# Antibody Fv edits against an Oceanospirillales oligoketide cyclase/lipid transport protein

Target sequence: MAVVIDRSALVRYSPLQMYALVNDVTRYSEFLDGVASTRVFEQSESHMLAELVLSKLGVRVILVTRNTLVTGEVIKLQLEKGPFKNLIGEWHFRPLGDSGCKVSLHLVFEPENKLLGKAVGTVMSQVGGQLVSSFCQRADQIYG

Starting Fv: VH: QVQLQESGAEVMKPGASVKISCKATGYTFTSYPMEWMKQRPGGGLEYIGEIYPSKGRTYYNEKFKGKATFTADTSSNTAYMQLSSLTSEDSAVYYCARGSGALDYWGQGTTLTVSS VL: DIELTQSPATLSVTPGDSVSLSCRASQSVIINLHWYQQKSHEPPRLLIKYASISMSGIPSRFSGSGSGTDFTLSINSVETEDFGMYFCGQTGPQPITFGGGTKLEIK

The site was a largely helical face of this oligoketide cyclase/lipid transport protein. Light-chain side chains covered a mostly hydrophobic patch formed by L16, Y19, A20, I142 and Y143, while the charged R27 and E30 met the heavy chain and CDR-L3.

Binder residues carry H: (heavy) or L: (light), and target residues have no prefix. Numbering is sequential along each chain. The parent sequence is the best design at the time of each trial. All structures and binding effects here were predicted by a model, not measured experimentally.

## Trial 1: CDR-L3

The edit was T to G at position L:91, where the backbone hydrogen-bonded to R27. The variant was more likely to bind, by the model, and became the parent sequence. Glycine kept that bond, which needs no side chain. Removing the branched threonine may have eased the loop's fit, although the contacts did not show why.

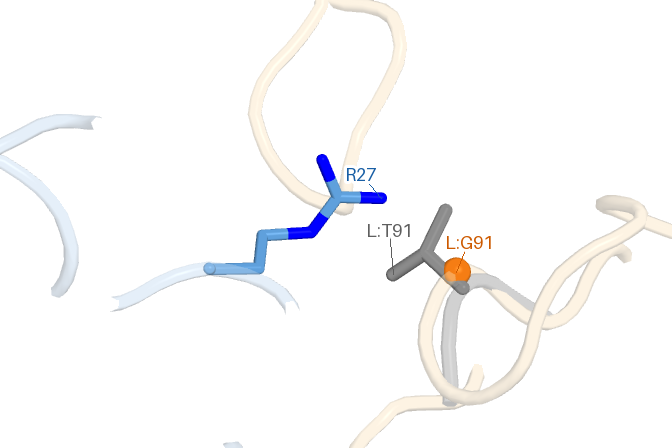
T to G at L:91 beside R27, with the old side chain gray, the new one orange and target residues blue. In every panel, a dashed line is a polar contact in that particular model; the text goes by what most predictions agree on, which may be fewer bonds.

## Trial 2: CDR-H2, light framework and CDR-L2

The edits were Y to S at position H:52, K to Y at L:49 and Y to I at L:50. H:Y52 had packed against and hydrogen-bonded to E30, L:K49 had bonded to the I142 backbone, and L:Y50 had rested on I142 and Y143.

Together they were predicted to diminish binding sharply and were dropped. The model could not place the variant reliably. Losing the lysine's amine and the aromatic cover over I142 and Y143 may have mattered, but no edit was isolated.

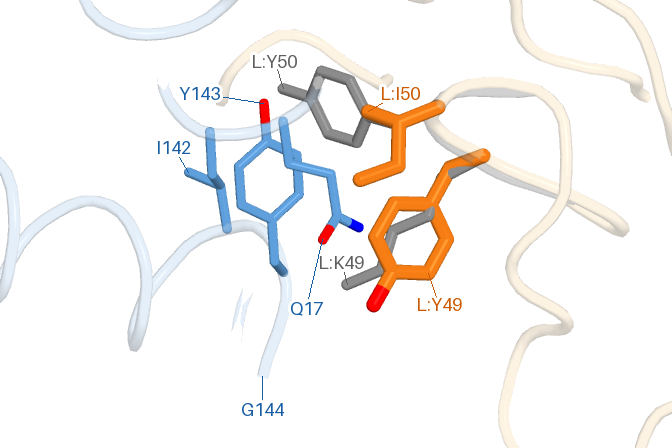
K to Y at L:49 and Y to I at L:50, overlaid on the parent pose near Q17, I142 and Y143.

## Trial 3: CDR-L1

The edit was I to V at position L:31, which touched L16, Q17, A20 and Y143. Predicted binding was about the same, and isoleucine stayed. The shorter valine packed only on L16, so a branched hydrophobic side chain with less reach apparently sufficed.

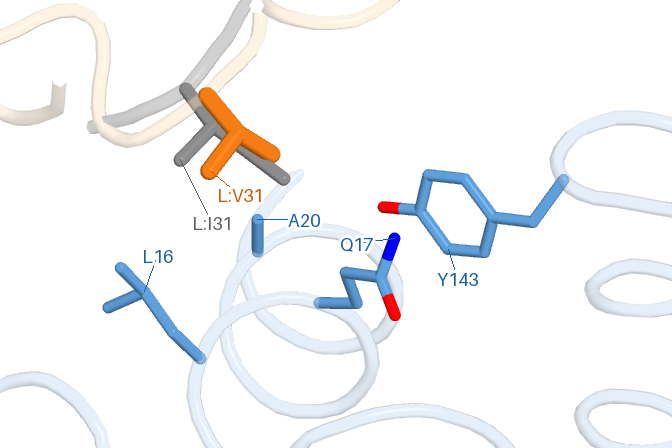
I to V at L:31, with L16, Q17, A20 and Y143.

## Trial 4: CDR-H2

The edit was E to D at position H:50. This glutamate had formed a salt bridge with R27 in the starting design but only grazed it in the parent sequence. The model saw little difference in binding, and the edit was not kept. The shorter aspartate made no lasting contact, suggesting there had been little to lose.

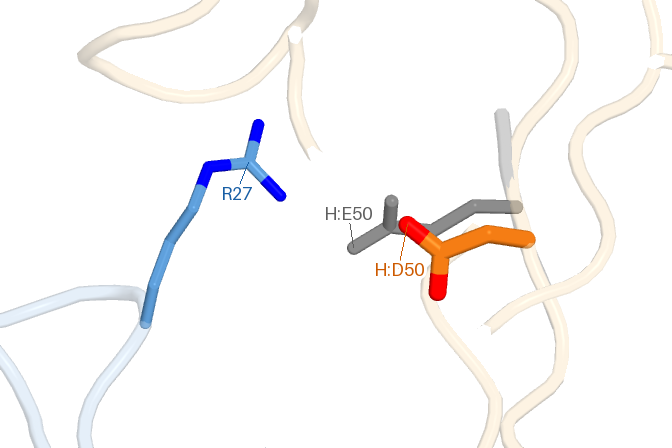
E to D at H:50, with R27.

## Trial 5: CDR-H1, CDR-H3 and CDR-L1

This trial combined Y to F at position H:32, G to N at H:101 and I to R at L:30. H:Y32 had brushed Q141 and H:G101 had brushed R27, while L:I30 lay against L16, Y19 and A20.

The variant was far less likely to bind, by the model, and was discarded. No dependable pose emerged. A charged arginine on the hydrophobic patch was a plausible cause, though the heavy-chain edits could also have contributed.

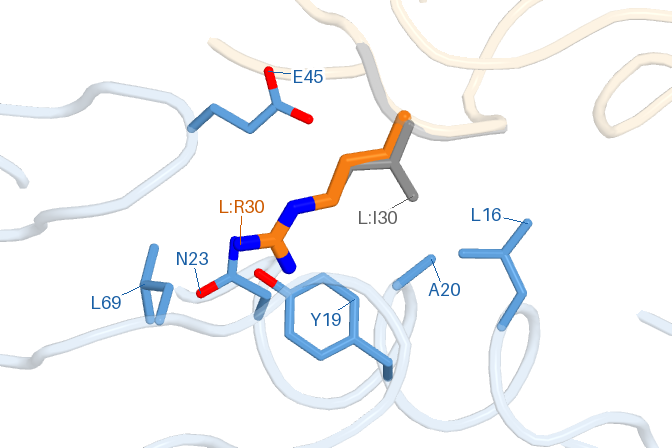
I to R at L:30, overlaid on the parent pose near L16, Y19 and A20.

## Trial 6: CDR-H1, CDR-L1 and CDR-L2

The edits were Y to Q at position H:32, I to Y at L:30 and Y to Q at L:50. The first residue had lightly touched Q141, the second had packed on L16, Y19 and A20, and the third on I142 and Y143.

The combination was predicted to diminish binding greatly, so the parent sequence stood. Its placement was again uncertain. Tyrosine may have been too bulky at L:30 and glutamine too polar at L:50, but the effects could not be separated.

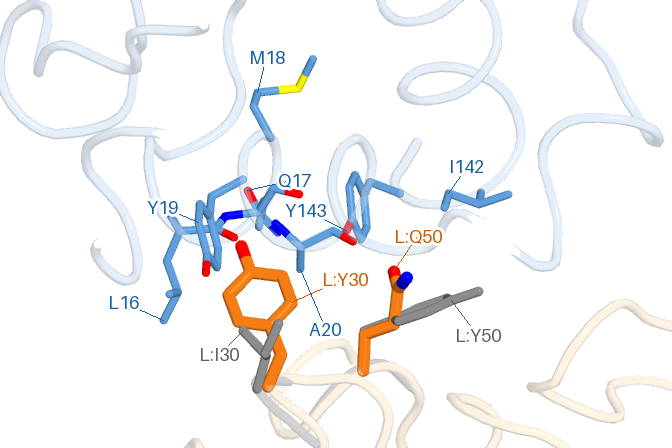
I to Y at L:30 and Y to Q at L:50, overlaid on the parent pose near L16, Y19, A20, I142 and Y143.

## Trial 7: CDR-H2

The edit was Y to A at position H:52, whose tyrosine packed on and hydrogen-bonded to E30. It was predicted to boost binding and was carried forward.

Alanine made no persistent contact. H:E50 regained its salt bridge with R27 but also came near the like-charged E30, and H:R57 lost a hydrogen bond to S29. Removing the ring may have let the heavy chain settle more comfortably. The result also made the loss of this tyrosine a less likely explanation for trial 2.

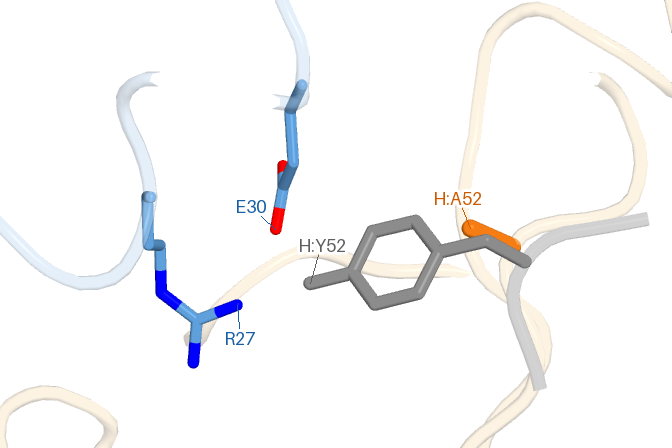
Y to A at H:52, with R27 and E30.

## Trial 8: CDR-L1

The edit was I to E at position L:30, the residue lying on L16, Y19 and A20. By the model, this variant was much less likely to bind, and it was set aside. It had no reliable pose.

Here the edit stood alone. Glutamate probably lost hydrophobic packing and placed a charge where it was costly to bury. A need for a compact nonpolar side chain would also fit the arginine and tyrosine variants.

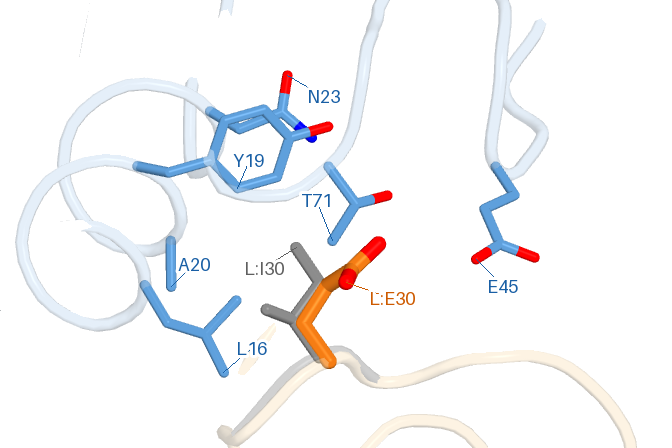
I to E at L:30, overlaid on the parent pose near L16, Y19 and A20.

## Trial 9: CDR-L3

The edit was G to S at position L:91, whose backbone bonded to R27. Predicted binding hardly moved, and glycine remained. Serine preserved the bond, while the salt bridge between H:E50 and R27 disappeared without evident cost. Either small residue seemed to fit.

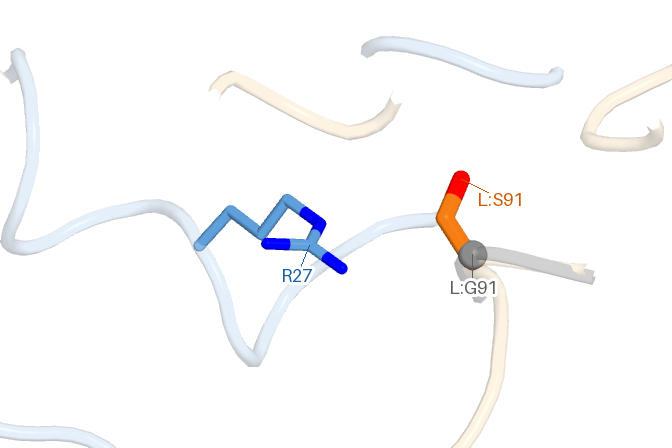
G to S at L:91, with R27.

## Trial 10: CDR-L3

The edits were G to S at position L:91, P to Y at L:93 and P to L at L:95. L:G91 had held the backbone bond to R27, L:P93 had skimmed Q43, and L:P95 had made no regular contact.

The model rated this variant more likely to bind, and it became the parent sequence. L:S91 kept the R27 bond, L:Y93 packed on Q43, and L:L95 stayed clear of the target. The L:G92 backbone gained a hydrogen bond to Q43 and L:Q94 packed on T26, while H:E50 lost its salt bridge.

Serine alone had been neutral, so replacing one or both prolines probably helped, perhaps by letting the loop lie closer to the target.

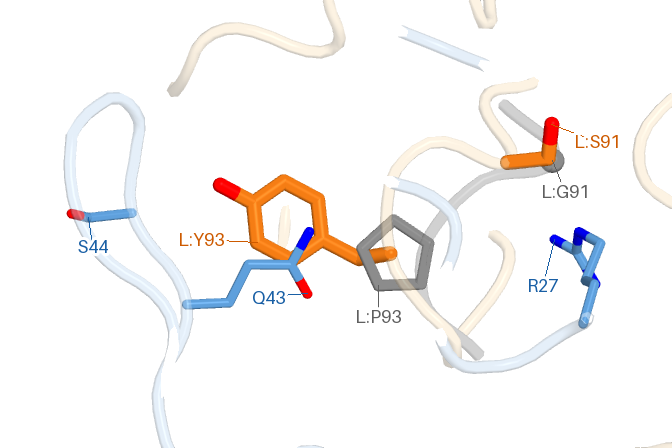
G to S at L:91 and P to Y at L:93, with R27, Q43 and S44.

## Trial 11: CDR-L3

This trial made S to N at position L:91, Q to N at L:94 and I to W at L:96. L:S91 had bonded to R27 through its backbone, L:Q94 had packed on T26, and L:I96 had just reached R27.

These edits were predicted to diminish binding and were not retained. L:N91 only grazed D24 and R27, L:N94 still packed on T26, and L:W96 touched R27 lightly. The H:E50 salt bridge returned, but L:G92 lost its bond to Q43, H:S100 its bond to R138, and H:P33 its packing on E30. The larger residues may have displaced the loop and shifted the heavy chain.

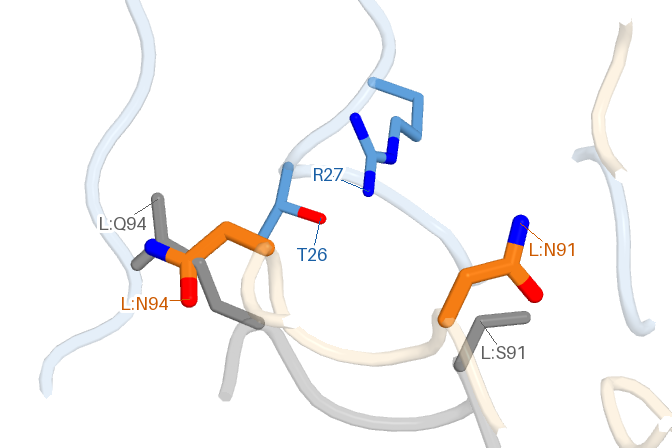
S to N at L:91 and Q to N at L:94, with T26 and R27.

## Trial 12: CDR-H1

The edit was S to R at position H:31, which had no stable target contact. The variant was about as likely to bind, by the model, and serine stayed. Arginine found no partner either. Elsewhere, L:S28 gained packing on E45 and H:S100 lost its bond to R138, with no evident net effect.

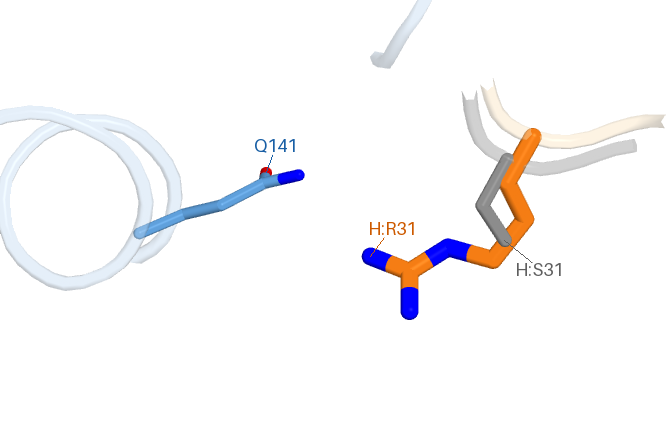
S to R at H:31, with Q141.

## Trial 13: CDR-L3

The edit was I to W at position L:96, at the edge of contact with R27. It left predicted binding essentially unchanged and was not adopted. Tryptophan packed on R27 and the H:E50 salt bridge returned, but L:S91 lost its backbone bond. These changes may have offset each other. Tryptophan alone therefore did not account for trial 11.

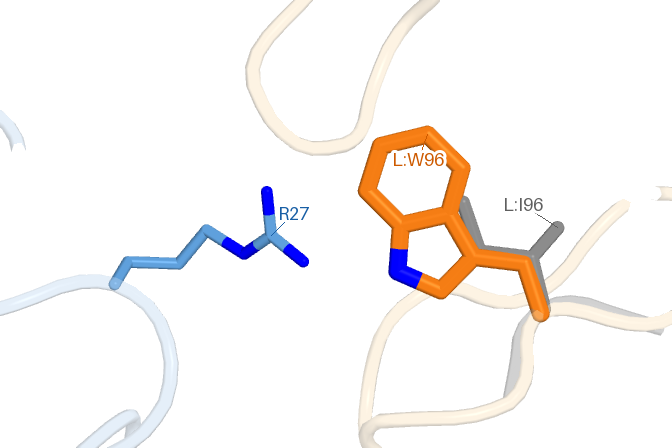
I to W at L:96, with R27.

## Trial 14: CDR-H1, CDR-H2 and CDR-L3

The edits were S to H at position H:31, K to L at H:55 and Q to Y at L:94. Of the old residues, only L:Q94 had a consistent contact, with T26.

The variant was less likely to bind, by the model, and the parent sequence was kept. Neither heavy-chain replacement engaged the target. L:Y94 still packed on T26, but the bonds from L:G92 to Q43 and H:S100 to R138 were lost. Since the R138 bond had also vanished in the neutral trial 12, disturbance of CDR-L3 was the likelier cause, though no edit was isolated.

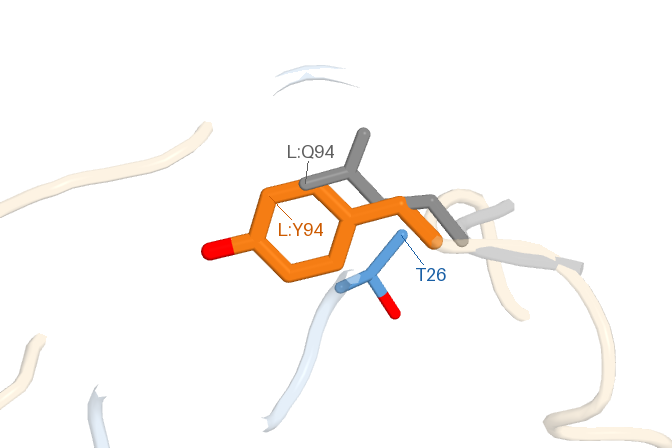
Q to Y at L:94, with T26.

## The final design

The best design came from trial 10: VH: QVQLQESGAEVMKPGASVKISCKATGYTFTSYPMEWMKQRPGGGLEYIGEIAPSKGRTYYNEKFKGKATFTADTSSNTAYMQLSSLTSEDSAVYYCARGSGALDYWGQGTTLTVSS VL: DIELTQSPATLSVTPGDSVSLSCRASQSVIINLHWYQQKSHEPPRLLIKYASISMSGIPSRFSGSGSGTDFTLSINSVETEDFGMYFCGQSGYQLITFGGGTKLEIK

It carried Y to A at position H:52, T to S at L:91, P to Y at L:93 and P to L at L:95. By the model, it was far more likely to bind than the starting Fv, and its interface was predicted with confidence.

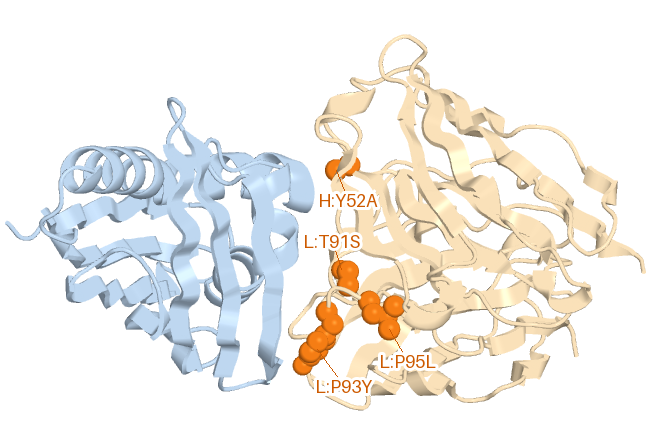
The final complex, with the target pale blue, the binder pale orange and side chains that differ from the start as orange spheres.

## What the target wanted from a binder

The predictions favored hydrophobic cover from the light chain: isoleucine at L:30 on L16, Y19 and A20, and isoleucine or valine at L:31. L:K49, L:Y50 and L:I53 held the I142 and Y143 region, although none was tested alone.

In CDR-L3, they favored glycine or serine at L:91 beside R27, and a loop with L:Y93 and L:L95 in place of prolines. That loop brought the L:G92 backbone and L:Y93 to Q43, and L:Q94 to T26. On the heavy chain, alanine was preferred to tyrosine at H:52 near E30, while the H:E50 salt bridge and the H:S100 hydrogen bond appeared dispensable.

The predictions argued most clearly against glutamate at L:30. With less certainty, they also argued against arginine or tyrosine there, replacing L:Y50, and edits that broke the backbone bond to Q43.